User: The target is an ANR family transcriptional regulator from Pasteurellaceae, and the binder is a nanobody of 125 residues.

Target sequence: MSFNLHRSKKMNTKQELGIFNRYKHYAEKAARIERAGNYPEAVKLWETAMLNANDKQKKQYEWAKARADFCRRMILKPFRGE

Starting design: QVQLQESGGGLVQAGGSLRLSCAASGRTFIILPMGWYRQAPGKEREFVATIFSSGVTKYADSVKGRFTISRDNAKNTVYLQMNSLKPEDTAVYYCAAIDKNRYSIFTRASGIDYWGQGTQVTVSS

A model of the two together, with the target as the first chain:
């Protein structure tokens, strides 16, 4: 009954202000899944990162778009020529 | 270039359903983010929903749970299923797509590269 301390409004506000970066969360997942060669799932994660980019993250948005485009090409024509 | 053609608008009673379609033609860039905006009389054009090539989606809060966006990449077509319609959903609905490599958030009208001509949806009480 004493966990109110961890639910304070101040904690939620600080997370909204910048501790949790939704773009970075999804982009880091996307990069890991891309390195593992799971290009369909990587496209989903890169596009989710794009949807979570805010106005101050223009370059990050463009990067995620480029990676999603790369992953889509890998789905259609695998790098190693099947 | 990409051309967008909407269909499926009309008049419906509150609580009813409509399904909008948007066929894209020209360049077959099925990877484009596509979606829907709407504009009610006297208001600014506002974001409704978007879908990316992988199927990931985003909705305006005012339509979540009532509207579903989907796409058929083989047909270059995006659909908006609108259920539980309310009079405040009355608007011209525009199909939208983006085609640029630069930053362009689909939820902002100024970032949209292609617009359809619009289809009227009227919801009567």
């Amino acid at each position: 009954m004493s966990f109110n301390l961890h639910r304070s409004k101040k904690m939620n506000t600080k997370q909204e202000l910048g501790i949790f970066n939704r773009y970075k969360h999804y982009a880091e997942k996307a990069a890991r899944i891309e390195r593992a060669g799971n290009y369909p799932e990587a496209v989903k994660l890169w596009e989710t990162a794009m949807l979570n980019a805010n106005d101050k993250q223009k370059k990050q948005y463009e990067w995620a778009k480029a990676r999603a485009d790369f992953c889509r090409r890998m789905i259609l024509k695998p790098f190693r020529g099947e | 270039q990409v051309q967008l053609q909407e269909s499926g608008g009309g008049l419906v009673q509150a609580g009813g359903s409509l399904r909008l379609s948007c066929a894209a033609s020209g360049r077959t860039f099925i990877i484009l983010p596509m979606g829907w905006y709407r504009q009610a009389p006297g208001k600014e054009r506002e974001f409704v929903a978007t879908i990316f090539s992988s199927g990931v989606t985003k909705y305006a809060d005012s339509v979540k749970g009532r509207f579903t966006i989907s796409r058929d990449n083989a047909k270059n077509t995006v659909y908006l299923q609108m259920n539980s319609l309310k009079p405040e959903d009355t608007a011209v609905y525009y199909c939208a797509a983006i085609d640029k490599n630069r930053y362009s958030i689909f939820t902002r009208a100024s970032g949209i590269d292609y617009w359809g001509q619009g289809t009227q949806v009227t919801v009567s009480s």

How does this design sit on the target?

Reply: It rests on a mostly helical surface, mainly through CDR2 and CDR3. All structures and binding effects described here come from computation, not measurement. Numbering is sequential along each chain rather than by an antibody scheme.

In CDR2, F52 lies against target E47, M50 and L51, while S53 hydrogen-bonds to target E47 and R72. Binder S54 also bonds to that glutamate and touches target V43 and K44, and binder V56 and K58 both reach target L51. From CDR1, I31 leans on target R72. In CDR3, Y103 meets target K58, Y61 and E62, the S104 backbone bonds to target Y61, and R108 forms a salt bridge with target D55.

User: Binder I105, in CDR3, only grazes target A53, N54 and D55. What does I105Y do?

Reply: Predicted binding is improved, and this variant becomes the parent sequence, the one on which further changes are made. The tyrosine rests against target N54 and D55 and hydrogen-bonds to both the backbone and side chain of D55. A longer residue with a polar tip probably suits this polar loop, although binder S104 loses its bond to target Y61.

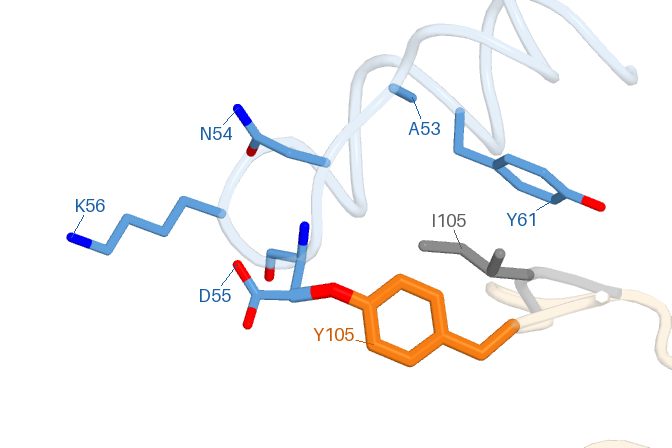
The I105Y change, with the old side chain in gray, the new one in orange, and target A53, N54, D55, K56 and Y61 in blue. In every panel, a dashed line is a polar contact in that particular model; the text goes by what most predictions agree on, which may be fewer bonds.

User: What about S53W in CDR2, where the serine hydrogen-bonds to target E47 and R72?

Reply: This variant ranks far higher and becomes the parent sequence. Tryptophan gives up those bonds but spreads across target V43, R72, I75 and L76. Covering three hydrophobic side chains and part of an arginine is likely worth more than the serine's hydrogen bonds, for which water competes.

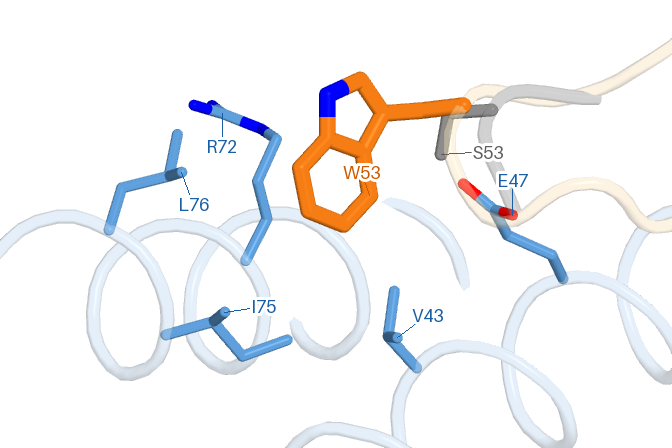
The S53W change beside target V43, E47, R72, I75 and L76.

User: In CDR3, R102 makes only glancing contact with target Y61 and E62. How does R102L fare?

Reply: It underperforms in silico by a wide margin, so arginine stays. The leucine settles against target K58 and Y61, and those contacts do not explain the drop.

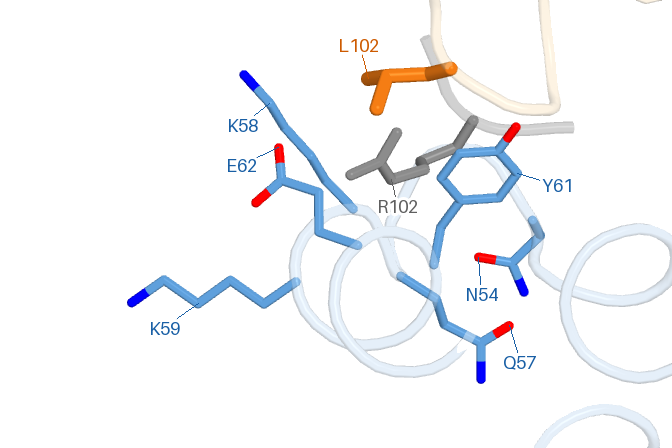
The R102L change with nearby target residues, including K58, Y61 and E62.

User: Binder S54, in CDR2, touches target V43 and K44 and bonds to target E47 through both backbone and side chain. What happens with S54D?

Reply: Predicted binding is sharply reduced, and the change is dropped. The variant cannot be placed reliably on the target, so its contacts are unknown. Plausibly, replacing a hydroxyl donor with a negative charge both removes a hydrogen bond and repels target E47.

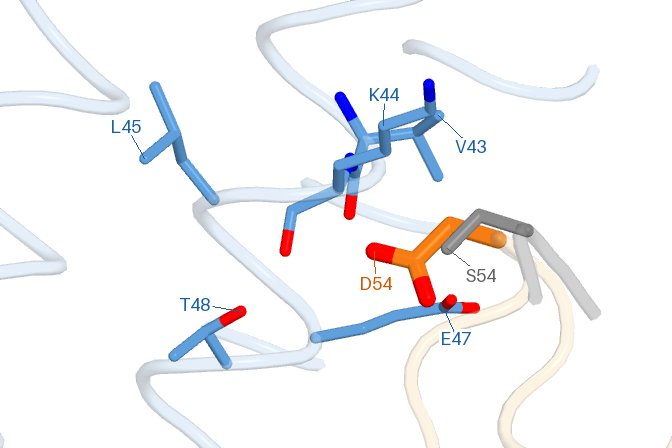
The S54D variant laid onto the earlier design's pose, near target V43, K44, L45, E47 and T48.

User: And F52I? That CDR2 phenylalanine lies against target E47, M50 and L51.

Reply: The predicted effect is strongly negative, and the parent sequence stands. No dependable binding arrangement emerges. Isoleucine is shorter and branches next to the backbone, so it may lack the reach or shape for this patch despite being hydrophobic.

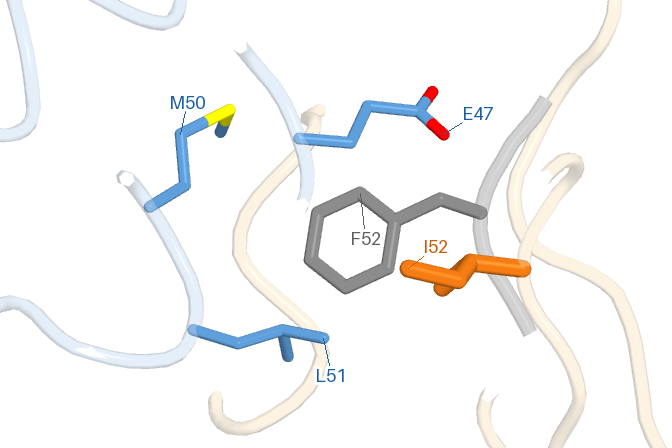
The F52I change next to target E47, M50 and L51.

User: What does R102F do in place of the CDR3 arginine that skims target Y61 and E62?

Reply: Predicted binding is essentially unchanged, and the change is not kept. The ring contacts target K58 and E62, and binder Y105 picks up a contact with target N54 that the current parent's model lacks. Extra contact evidently need not bring a gain.

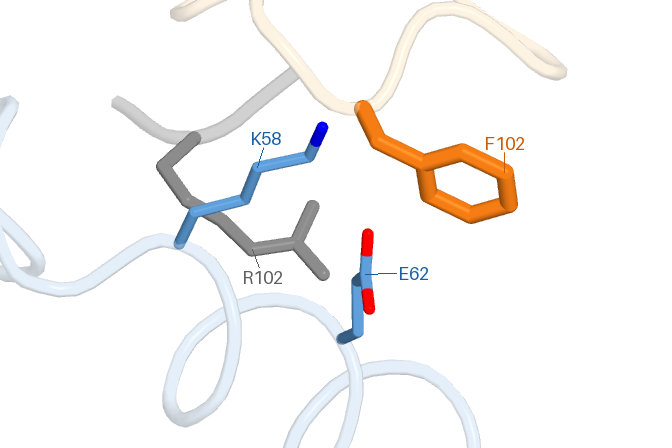
The R102F change near target K58 and E62, with the old binder laid onto the new pose.

User: Suppose that same lightly engaged arginine becomes valine, R102V?

Reply: The variant ranks about level with the parent sequence, which stays. Valine only brushes target Y61, suggesting that neither the arginine's charge nor its length is essential.

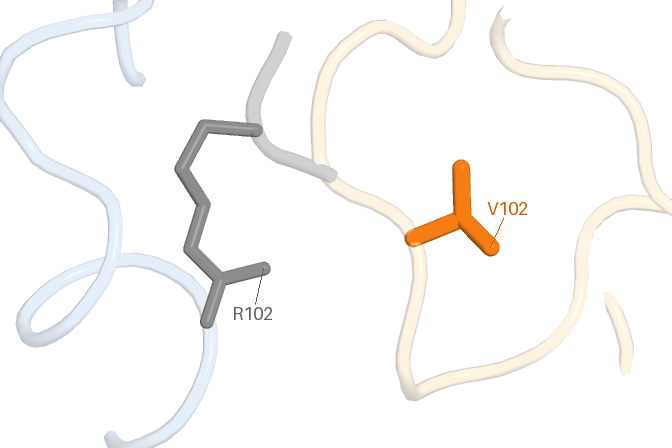
The R102V change, with the old binder laid onto the new pose and no target residue close enough to draw.

User: In the current parent sequence, Y103 of CDR3 sits against target A53 and N54. What comes of Y103F?

Reply: The predicted effect is neutral, so tyrosine remains. Phenylalanine lies against target N54, K58 and Y61. The hydroxyl it lacks appears to contribute little.

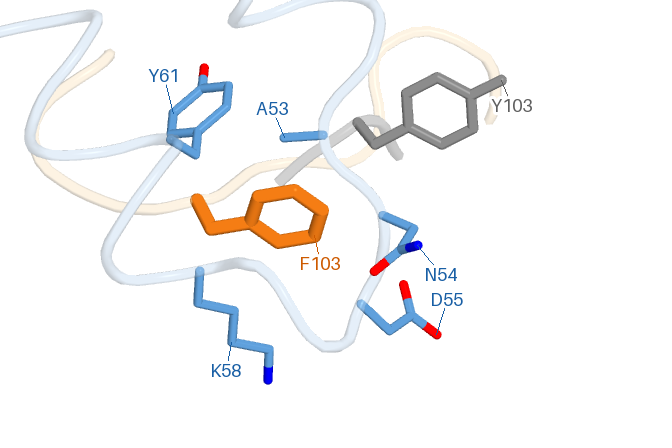
The Y103F change among target A53, N54, D55, K58 and Y61, with the old binder laid onto the new pose.

User: How about R102G, which removes the CDR3 side chain grazing target Y61 and E62?

Reply: It ranks lower and is set aside. The glycine backbone hydrogen-bonds to target Y61, and the binder shifts on the target. Glycine may make the loop too flexible, though that leaves open why leucine fares poorly where valine and phenylalanine are tolerated.

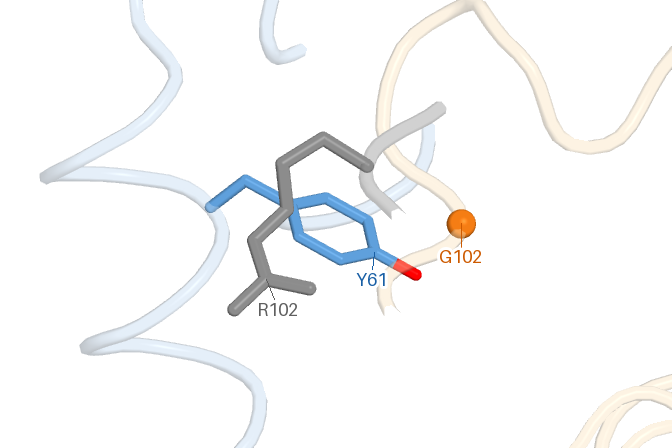
The R102G change by target Y61, with the old binder laid onto the new pose.

User: Binder T57, in CDR2, is in marginal contact with target L51. What is the result of T57V?

Reply: Predicted binding stays about the same, and threonine is retained. The similarly shaped valine hardly reaches target L51 either, so this position is probably too peripheral for the loss of a hydroxyl to matter.

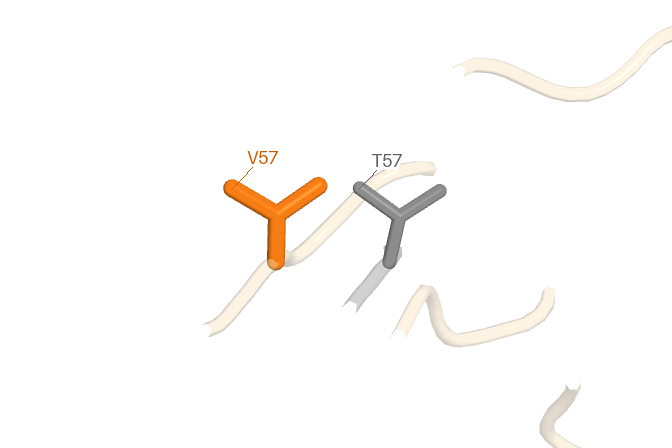
The T57V change, with no target residue near enough to be shown.

User: What about Y103G, removing the CDR3 ring that rests on target A53 and N54?

Reply: It performs on a par with the parent sequence in silico and is not adopted. Glycine makes only faint contact with target A53, N54 and Y61. However, binder S104 gains a backbone-to-backbone hydrogen bond with target A53, and binder F106 meets target Y61, so neighbors may compensate for the missing ring.

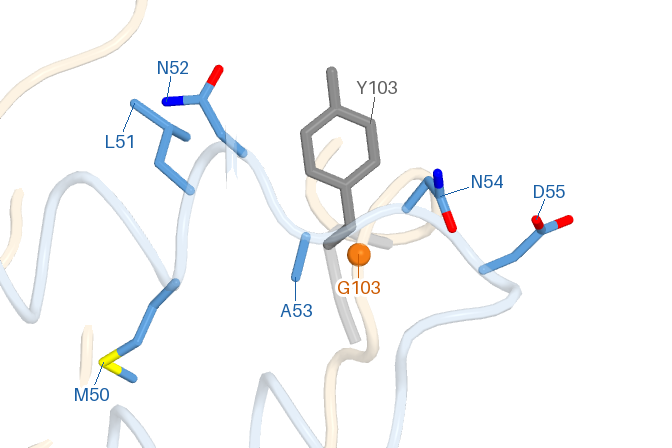
The Y103G change alongside the target stretch from M50 to D55.

User: Binder W53, in CDR2, covers target V43, R72, I75 and L76. How does W53Y compare?

Reply: It ranks far lower, so tryptophan stays. Tyrosine keeps only the contact with target R72. Its smaller, hydroxyl-tipped ring apparently cannot span the hydrophobic patch as the two fused rings do.

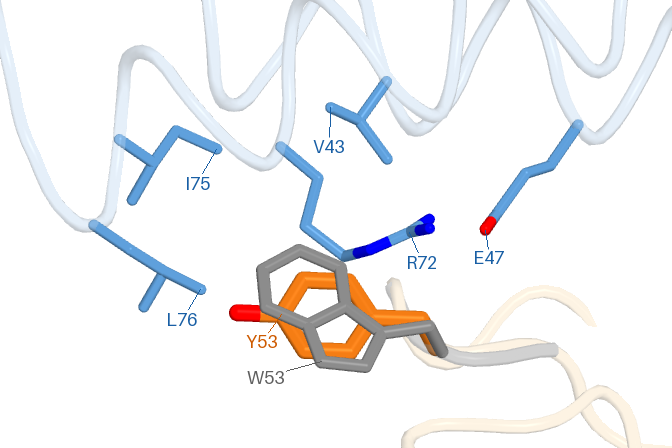
The W53Y change facing target V43, E47, R72, I75 and L76.

User: What happens with F52M, at the CDR2 position lying against target E47, M50 and L51?

Reply: This variant outperforms the parent sequence in silico and takes its place. Methionine touches the same target residues, and binder F106 gains contact with target Y61. A flexible, unbranched chain may fit this surface more closely than either a rigid ring or branched isoleucine.

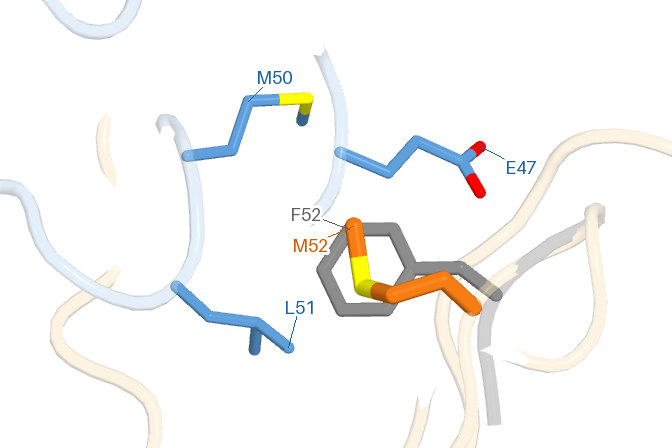
The F52M change against target E47, M50 and L51.

User: Binder Y103 now touches target A53, N54, D55, K58 and Y61, and hydrogen-bonds to the backbone of that alanine. What does Y103P do?

Reply: Predicted binding is effectively unchanged, and the parent sequence is kept. Proline contacts the same residues without the hydrogen bond. Together with phenylalanine and glycine, it suggests that this CDR3 position is permissive despite its many neighbors.

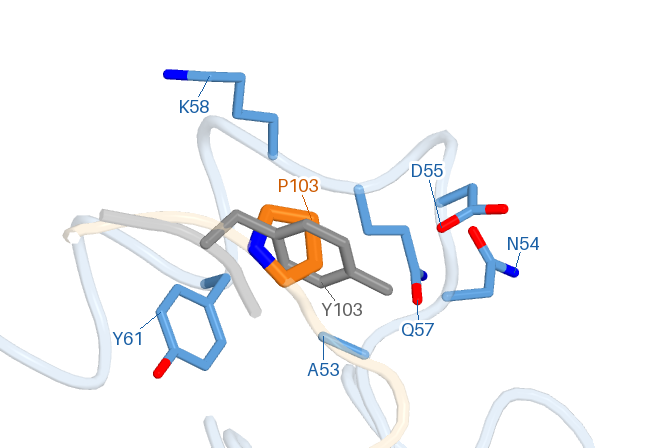
The Y103P change amid target A53, N54, D55, Q57, K58 and Y61.

User: In CDR3, F106 rests on target L51 and Y61. And with F106Y?

Reply: The variant ranks about the same and is not carried forward. Tyrosine stays on target L51 and bonds to its backbone, but leaves target Y61. Binder Y103 gains target E62 while losing its contacts with target A53 and D55, including the hydrogen bond. The gains and losses may cancel.

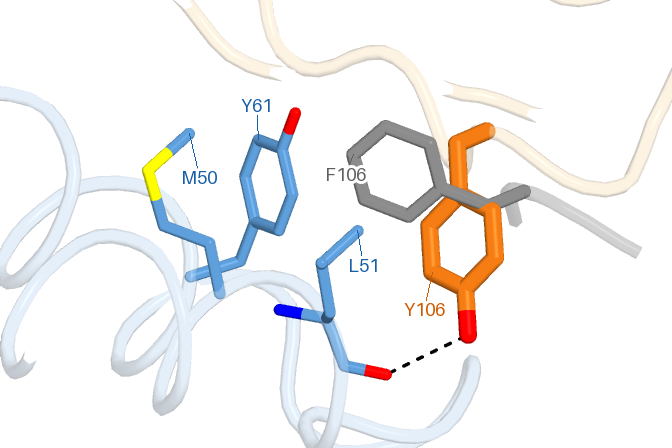
The F106Y change near target M50, L51 and Y61.

User: What follows from W53S, returning serine to the CDR2 position that spans target V43, R72, I75 and L76?

Reply: Predicted binding is greatly reduced, and the parent sequence holds. Serine bonds again to target E47 and R72, and binder V56 meets target L51, but binder Y103 loses its hold on target A53 and D55. The restored polar bonds seem a poor exchange for covering the hydrophobic patch.

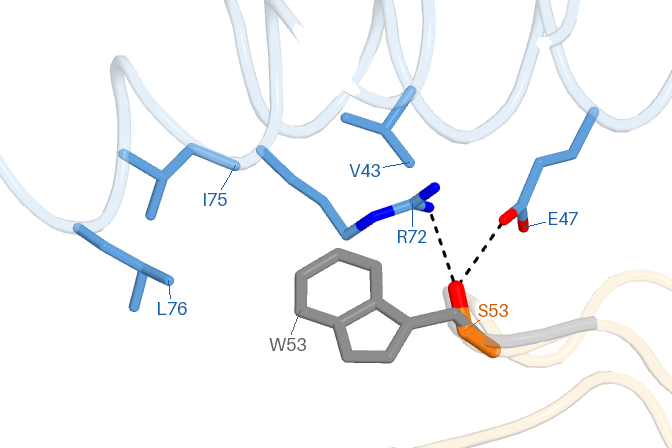
The W53S change with target V43, E47, R72, I75 and L76.

User: And W53V, replacing the same tryptophan over target V43, R72, I75 and L76?

Reply: The predicted effect is negative, so tryptophan is retained. Valine reaches only target R72, and binder I31 loses its contact with that arginine. Like serine and tyrosine, valine is probably too small for the patch, though the contacts do not explain why it costs less than they do.

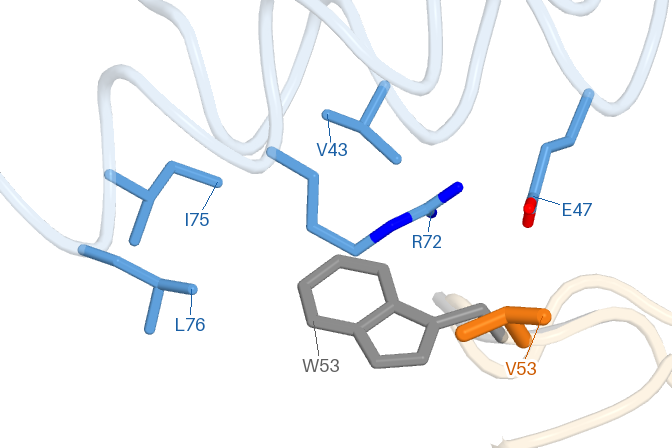
The W53V change opposite target V43, E47, R72, I75 and L76.

User: Which design comes out best overall?

Reply: The one carrying I105Y, S53W and F52M. It ranks far higher than the starting design, and its interface is predicted with confidence.

Final design: QVQLQESGGGLVQAGGSLRLSCAASGRTFIILPMGWYRQAPGKEREFVATIMWSGVTKYADSVKGRFTISRDNAKNTVYLQMNSLKPEDTAVYYCAAIDKNRYSYFTRASGIDYWGQGTQVTVSS

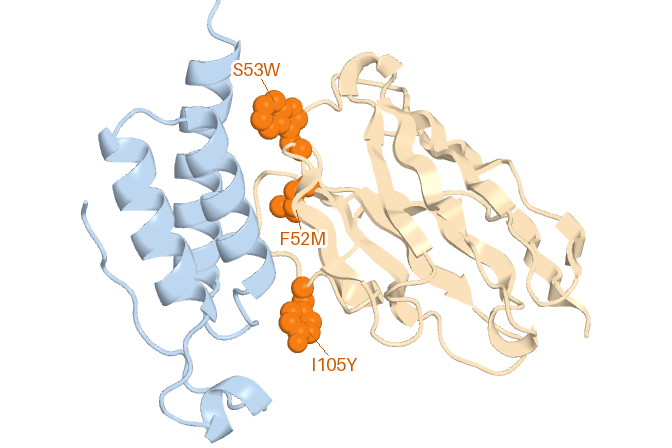
The whole final complex, with the target in pale blue, the binder in pale orange and the side chains changed by F52M, S53W and I105Y as orange spheres.

User: What does this target want from a binder?

Reply: The predictions favor an interface anchored by binder positions 52 to 54 in CDR2. Position 53 does best with tryptophan, broad enough to cover target V43, R72, I75 and L76. Position 52 favors a hydrophobic side chain with reach, methionine ahead of phenylalanine, against target E47, M50 and L51. At position 54, a small hydrogen-bond donor, serine, appears to suit target E47. Around this core, binder I31 touches target R72, and binder V56 touches target K44 and T48.

CDR3 looks more tolerant. Tyrosine is favored over isoleucine at 105, although its initial contacts are not among those of the final interface. Position 106 accepts phenylalanine or tyrosine against target L51, and position 103 accepts very different shapes.

The predictions argue against smaller side chains at binder position 53, isoleucine at 52, leucine or glycine at 102, and aspartate at 54, where its charge would face target E47.